# Side-chain substitutions in a minibinder against a Fulvivirga TlpA family protein disulfide reductase

The binder covers a surface of the Fulvivirga TlpA family protein disulfide reductase that is formed largely by loops, with contributions from helices and a strand. Aromatic, small and charged residues all lie within it. The structures and binding outcomes described here come from computational prediction, and none has been measured.

Target sequence: MVLVSVACSTKEQANTPQIDIKTLSGESSTLEDYEGKVVFLNIWATWCAPCIKEMPSIEKLTELYGDDVEFLIASNEEVDKIIQFKEKKSFKLNFVQLQNTPESLGVFALPATFVFNRAGELAFEEKGSRNWYSEESKSQIKKIITDE

Starting minibinder, 93 residues: DDNDYYMYWQIRMKMPDGGGSIEINVFVNEGDKFDVEYDIDVPDGKENLSPAQRELLRRHVEAILEELDKQPRPSKKILRLRRELKEILRKLQ

Predicted starting complex, target first:
Amino acid sequence: MVLVSVACSTKEQANTPQIDIKTLSGESSTLEDYEGKVVFLNIWATWCAPCIKEMPSIEKLTELYGDDVEFLIASNEEVDKIIQFKEKKSFKLNFVQLQNTPESLGVFALPATFVFNRAGELAFEEKGSRNWYSEESKSQIKKIITDE
Amino acid sequence: DDNDYYMYWQIRMKMPDGGGSIEINVFVNEGDKFDVEYDIDVPDGKENLSPAQRELLRRHVEAILEELDKQPRPSKKILRLRRELKEILRKLQ
């Protein structure tokens, strides 16, 4: 029995948390339910000004890539608070409730964005606000879409 | 053209016995130089925090310090923030 090799493999795989989300109507899903699709997971909060600042560019990105990419705009807040925000702001974004605490995913600063490829592997992570409709960002997402 | 990236840490915890709330807000502007704005409100009596709350606060404060420590020429405001956060960590022990 080779305990050393098992420990190395088990440790890395055991530290990959499952991401749990719930729609605003209460339907649960996990990242595995999006197998075969690129997933753009944006973690935000209603009180996070830089999160809100980037939402127009994410909205434009969804218009461009929404057929190839599942966009999940996820907040750990109570559903009613997310709904109130959605109704006030009129963004056309897929707002969902994050069931994980951000801390359990290693997220201590907002916004945080995780992009997973079609195999469910993390392709990249971005901390902080970004213009997601810049040529650089569009090209970065397109490359992930087409690499499979 | 788009150089105004920033991010935000927030820690918000209610004291179990109604002794107020712990709140730490740190806002980072990454324009031409790394700059911070912050507000820290940590009431006396944080001994009333549960072990889980103490560990969560520690993890948040350490995450902020890790980011601040990446700055090669920190401003006076960053140095002050680091001192305040380290004092919080010391009191959590």

The binder's first strand hydrogen-bonds to the backbone of target L110 and S129, while its first helix lies against target E103 and F108. Target residues are always labelled as such, and all others belong to the binder. Each step modifies the working design, the best so far, and only improvements are carried forward.

## Step 1. Y6E

For the Y6E variant, the predicted strength of binding shrinks. Y6, in the first strand, makes a backbone hydrogen bond with target S129. Glutamate could in principle keep that bond, but the variant cannot be placed reliably on the target, so the cause is unclear.

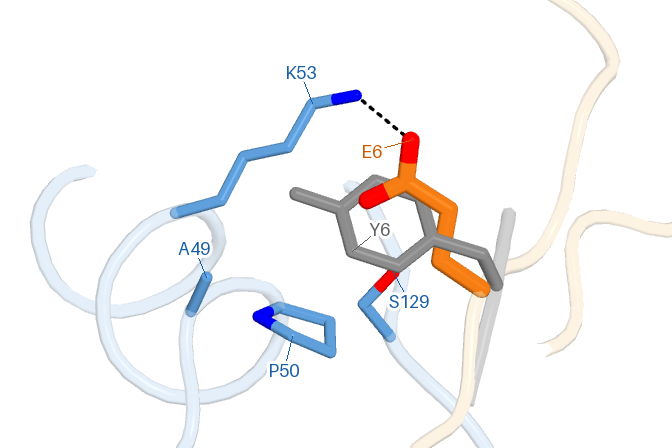
Y6E is shown near target P50, K53 and S129, with the old side chain gray, the new one orange and target residues blue. Throughout, dashed lines are the polar contacts of just the one model drawn; only those that persist from model to model count as bonds in the text.

## Step 2. Y5F, Y6L and R12E

Binding is modelled for Y5F, Y6L and R12E, which together neither help nor hurt appreciably. All three lie in the first strand. L6 preserves the backbone bond to target S129, F5 gains a glancing contact with that residue, and E12 loses a marginal one with target W47.

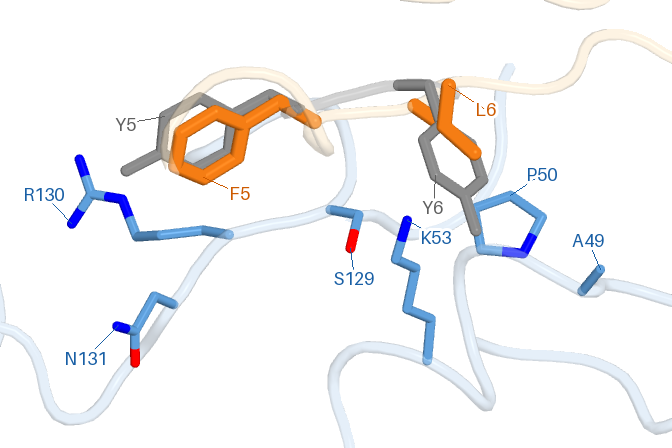
Y6L and Y5F are shown with target P50, K53, S129 and N131.

## Step 3. D2L, Y5N and R59Q

Per the model, combining D2L, Y5N and R59Q probably does little to affinity. Loop residue L2 grazes target N131, and strand residues N5 and Y6 add hydrogen bonds to target S129. In the helix, Q59 still rests on target F108 but lacks arginine's bond to the backbone of target E103. The gains and the loss may cancel.

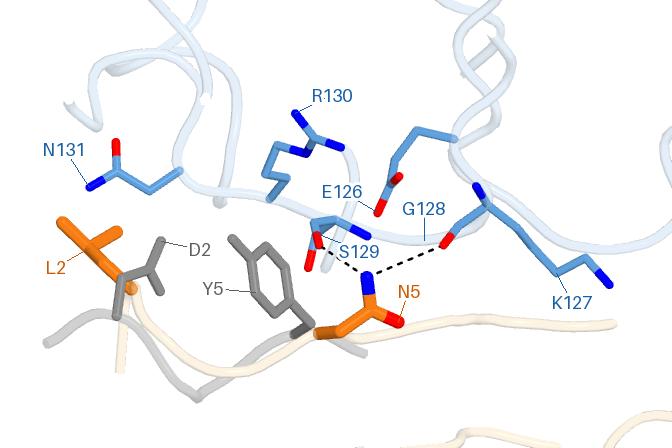
Y5N and D2L appear beside target residues E126 to N131.

## Step 4. R59M

R59M renders the binder less potent in predicted binding, and no dependable complex emerges. Methionine cannot donate arginine's hydrogen bond to target E103. That loss may matter more here than in step 3, where other bonds formed.

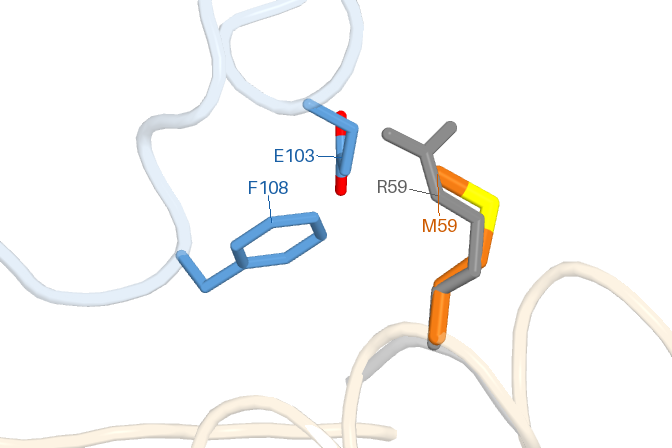
R59M is shown with target E103 and F108.

## Step 5. R59S

The prediction classes R59S as strongly affinity-reducing. The variant's position on the target is uncertain, but serine is probably too short either to reach target E103 or to cover target F108. This could explain why it fares worse than methionine.

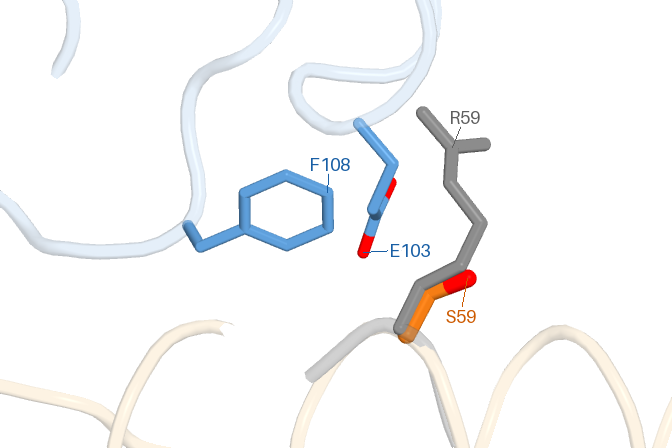
R59S, laid onto the earlier design's pose, appears with target E103 and F108.

## Step 6. H60W

With H60W, computed binding strength falls. Helix residue H60 hydrogen-bonds to target E103 and fits against target E103 and F108. The larger tryptophan may not suit that space, although no trustworthy arrangement is available to confirm this.

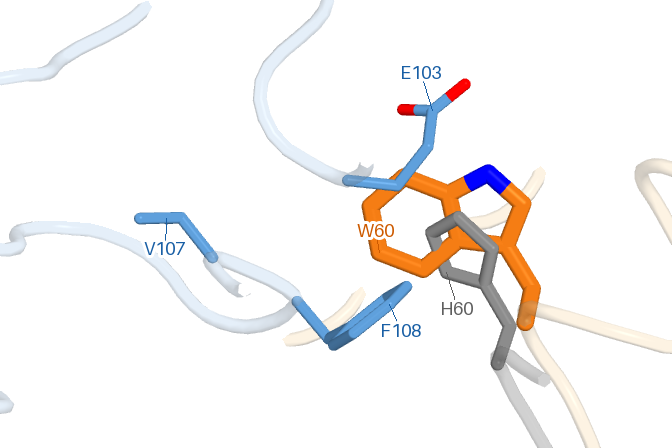
H60W is shown with target E103, V107 and F108.

## Step 7. Y8E

Evaluated computationally, Y8E hurts binding severely. Strand residue Y8 leans on target W47 and pairs its backbone with target L110. The variant has no well-defined placement, and one possible reason is the cost of holding a negative charge against this largely nonpolar patch.

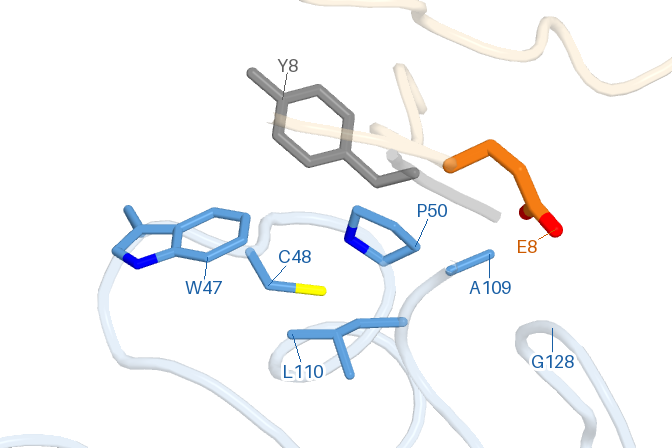
Y8E, superimposed on the earlier design's pose, appears with target W47, C48, P50 and L110.

## Step 8. Y5Q, M7F and R12I

Per the model, Y5Q, M7F and R12I together probably lower affinity sharply. Of the original strand residues, only M7 is closely engaged, nestling against target A109, K127 and G128. A rigid ring may fit poorly there, but the binding mode is unresolved and M7F is not tested alone.

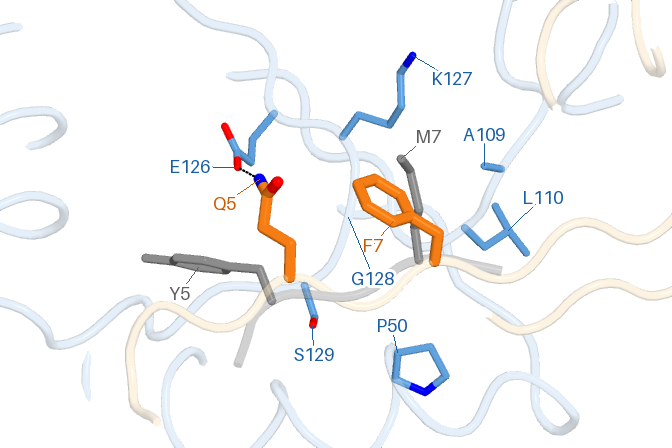
M7F and Y5Q are shown with target A109, K127, G128 and S129.

## Step 9. Y5R

Y5R is predicted to render the binder more potent at binding the target. Y5 has no lasting contact, whereas R5 reaches from the strand to form a salt bridge with target E126 and lies against target G128. The binder shifts, adding a hydrogen bond from Y6 to target S129 and a salt bridge from E67 to target K127. Arginine's length and charge plausibly favor this seating, and Y5R enters the working design.

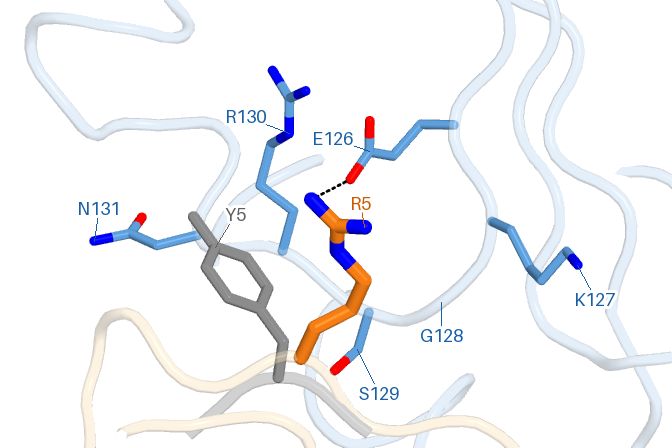
Y5R appears beside target residues E126 to N131.

## Step 10. Y8Q

Y8Q is classed as affinity-enhancing in the prediction. Q8 gives up tyrosine's contact with target C48 but keeps those with target W47, P50 and L110, and adds a hydrogen bond to the backbone of target A49. Unlike glutamate, glutamine is neutral and can donate such a bond, which may explain their opposite outcomes. Y8Q is carried forward.

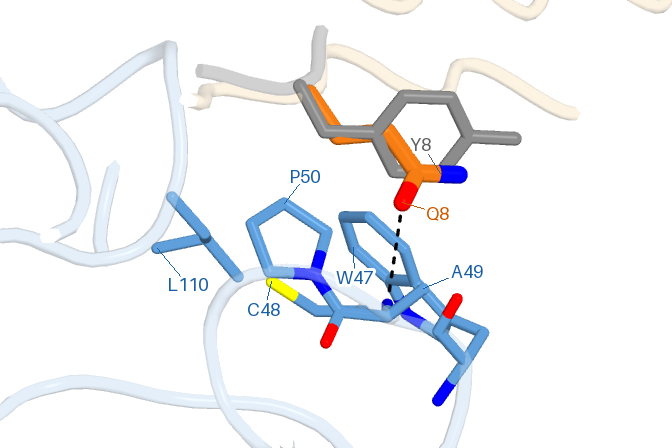
Y8Q is shown with target W47, C48, A49, P50 and L110.

## Step 11. Q10R

For the Q10R variant, the modelled strength of binding persists. Either side chain lies along target W47 from this strand position. The backbones of N3 and R5 gain hydrogen bonds to target K53, while R5 leaves target K127 and G128, apparently an even exchange. The working design keeps Q10.

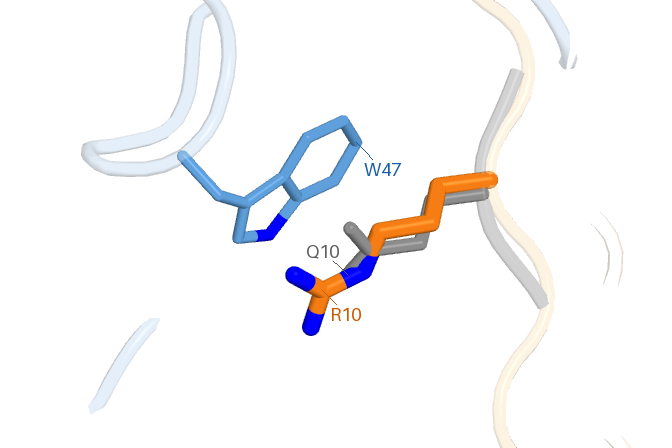
Q10R is shown beside target W47.

## Step 12. R5E, M7F and W9L

Binding is computed for R5E, M7F and W9L, which together hurt it greatly. E5 loses arginine's contacts with target K127 and G128, F7 leaves target A109 and K127, and L9 lacks tryptophan's contact with target F108. The strand slips, so that Q8 replaces Y6 in pairing with target S129. The damage cannot be assigned to one substitution.

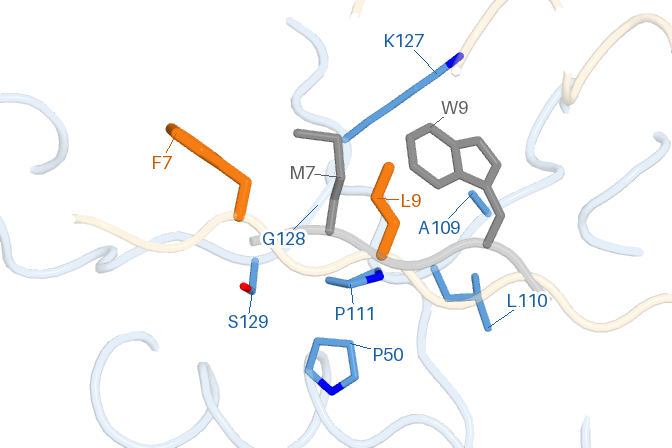
W9L and M7F appear with target A109, K127, G128 and S129, with the old binder laid onto the new pose.

## Step 13. Y6E

Per the model, Y6E probably lowers the affinity of the present working design substantially. Y6 here rests on target P50 and K53 and bonds to target S129. E6 forms a salt bridge with target K53 but loses the other two partners as the binder shifts. The charge pair seemingly cannot compensate for displaced strand pairing.

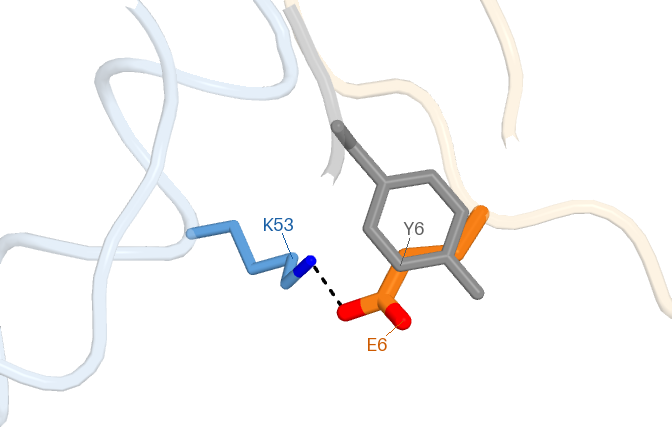
Y6E appears with target K53, with the old binder superimposed on the new pose.

## Step 14. K70I

K70I leaves the binder about equally potent in predicted binding. Helix residue K70 sits near the like charge of target K127, while I70 makes no consistent contact. Any repulsion relieved is probably minor, and K70 stays.

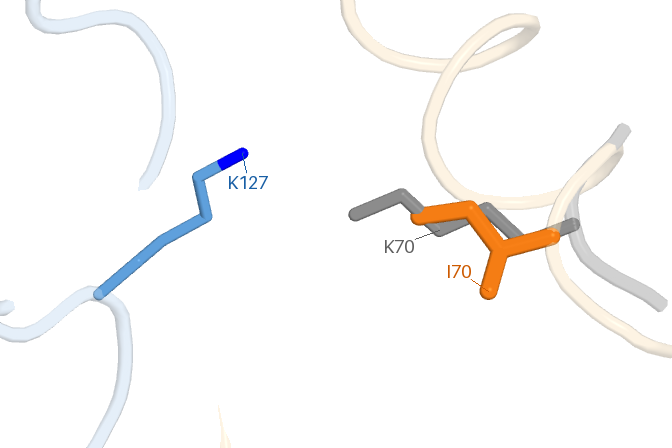
K70I is shown with target K127.

## Step 15. Y6E, Q10R and L56R

The combination of Y6E, Q10R and L56R is predicted to be affinity-enhancing. E6 now forms its salt bridge with target K53 while retaining target P50 and S129 as partners, and R10 remains on target W47. In the helix, R56 replaces leucine's packing against target E103 with a salt bridge, although H60 loses its hydrogen bond there.

Y6E alone is harmful and Q10R alone is neutral, so R56 may steady an arrangement in which E6 is useful. L56R is not isolated, however, and the credit belongs to the set. All three enter the working design.

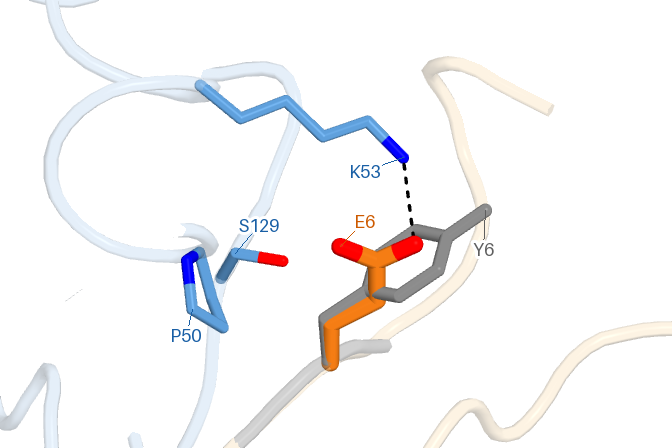
Y6E is shown with target P50, K53 and S129.

## Step 16. E6D, F27E and A63F

With E6D, F27E and A63F, expected binding strength drops steeply. The shorter D6 keeps the salt bridge to target K53 but loses target P50 and S129. In the second strand, E27 gives up phenylalanine's contact with target P50. In the helix, F63 extends beyond target F108 to target A109 and K127, and the binder shifts. Lost packing and added bulk could both contribute.

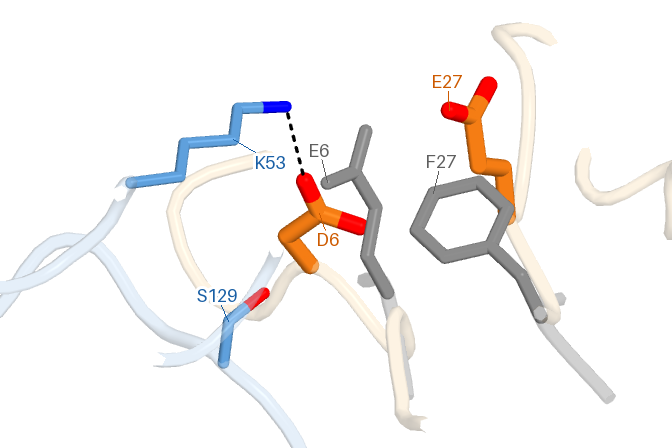
E6D and F27E appear with target K53 and S129, with the old binder laid onto the new pose.

## Step 17. R5Y, R10L and R59L

Binding is modelled for R5Y, R10L and R59L, which jointly hurt it badly. Position 5 trades target G128 for target P50 and K53, and E6 loses its packing on both. L10 still touches target W47, while L59 keeps target F108 but lacks the bond to target E103. The result agrees with earlier evidence for arginine at positions 5 and 59, without separating their effects.

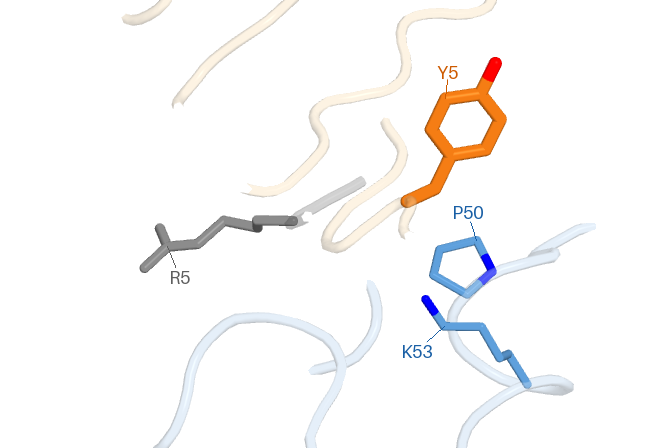
R5Y appears with target P50 and K53, with the old binder superimposed on the new pose.

## The final design and the target's preferences

The best design is that of step 15, which carries Y5R, Y6E, Y8Q, Q10R and L56R. It is predicted to bind far better than the start, and its interface is modelled with confidence.

Final sequence: DDNDREMQWRIRMKMPDGGGSIEINVFVNEGDKFDVEYDIDVPDGKENLSPAQRERLRRHVEAILEELDKQPRPSKKILRLRRELKEILRKLQ

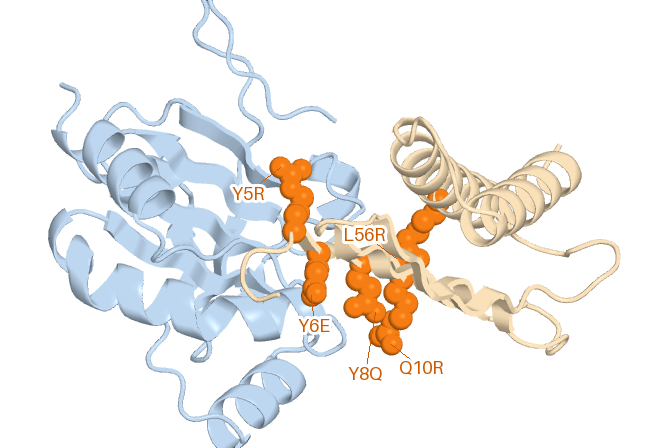
The final complex is shown with the target pale blue, the binder pale orange and side chains that differ from the start as orange spheres.

The predictions favor a first strand whose backbone pairs with target S129 at position 6 and target L110 at position 8. Along it, the clearest preferences are arginine at 5 and the neutral hydrogen-bond donor glutamine at 8. M7 and W9 supply nonpolar packing around target A109, though they are varied only in combinations. Position 10 accepts glutamine or arginine against target W47.

On the helix, the predictions favor R59 and H60 against target E103 and F108, and the best design adds salt bridges from R56 to target E103 and from E67 to target K127. Glutamate at 6 is favored only in the company of R10 and R56.

The predictions disfavor glutamate at 8, tryptophan at 60, methionine or serine at 59, and the combinations that put phenylalanine at 7 or 63. They also disfavor changes that slide the strand out of register, even when a new salt bridge forms.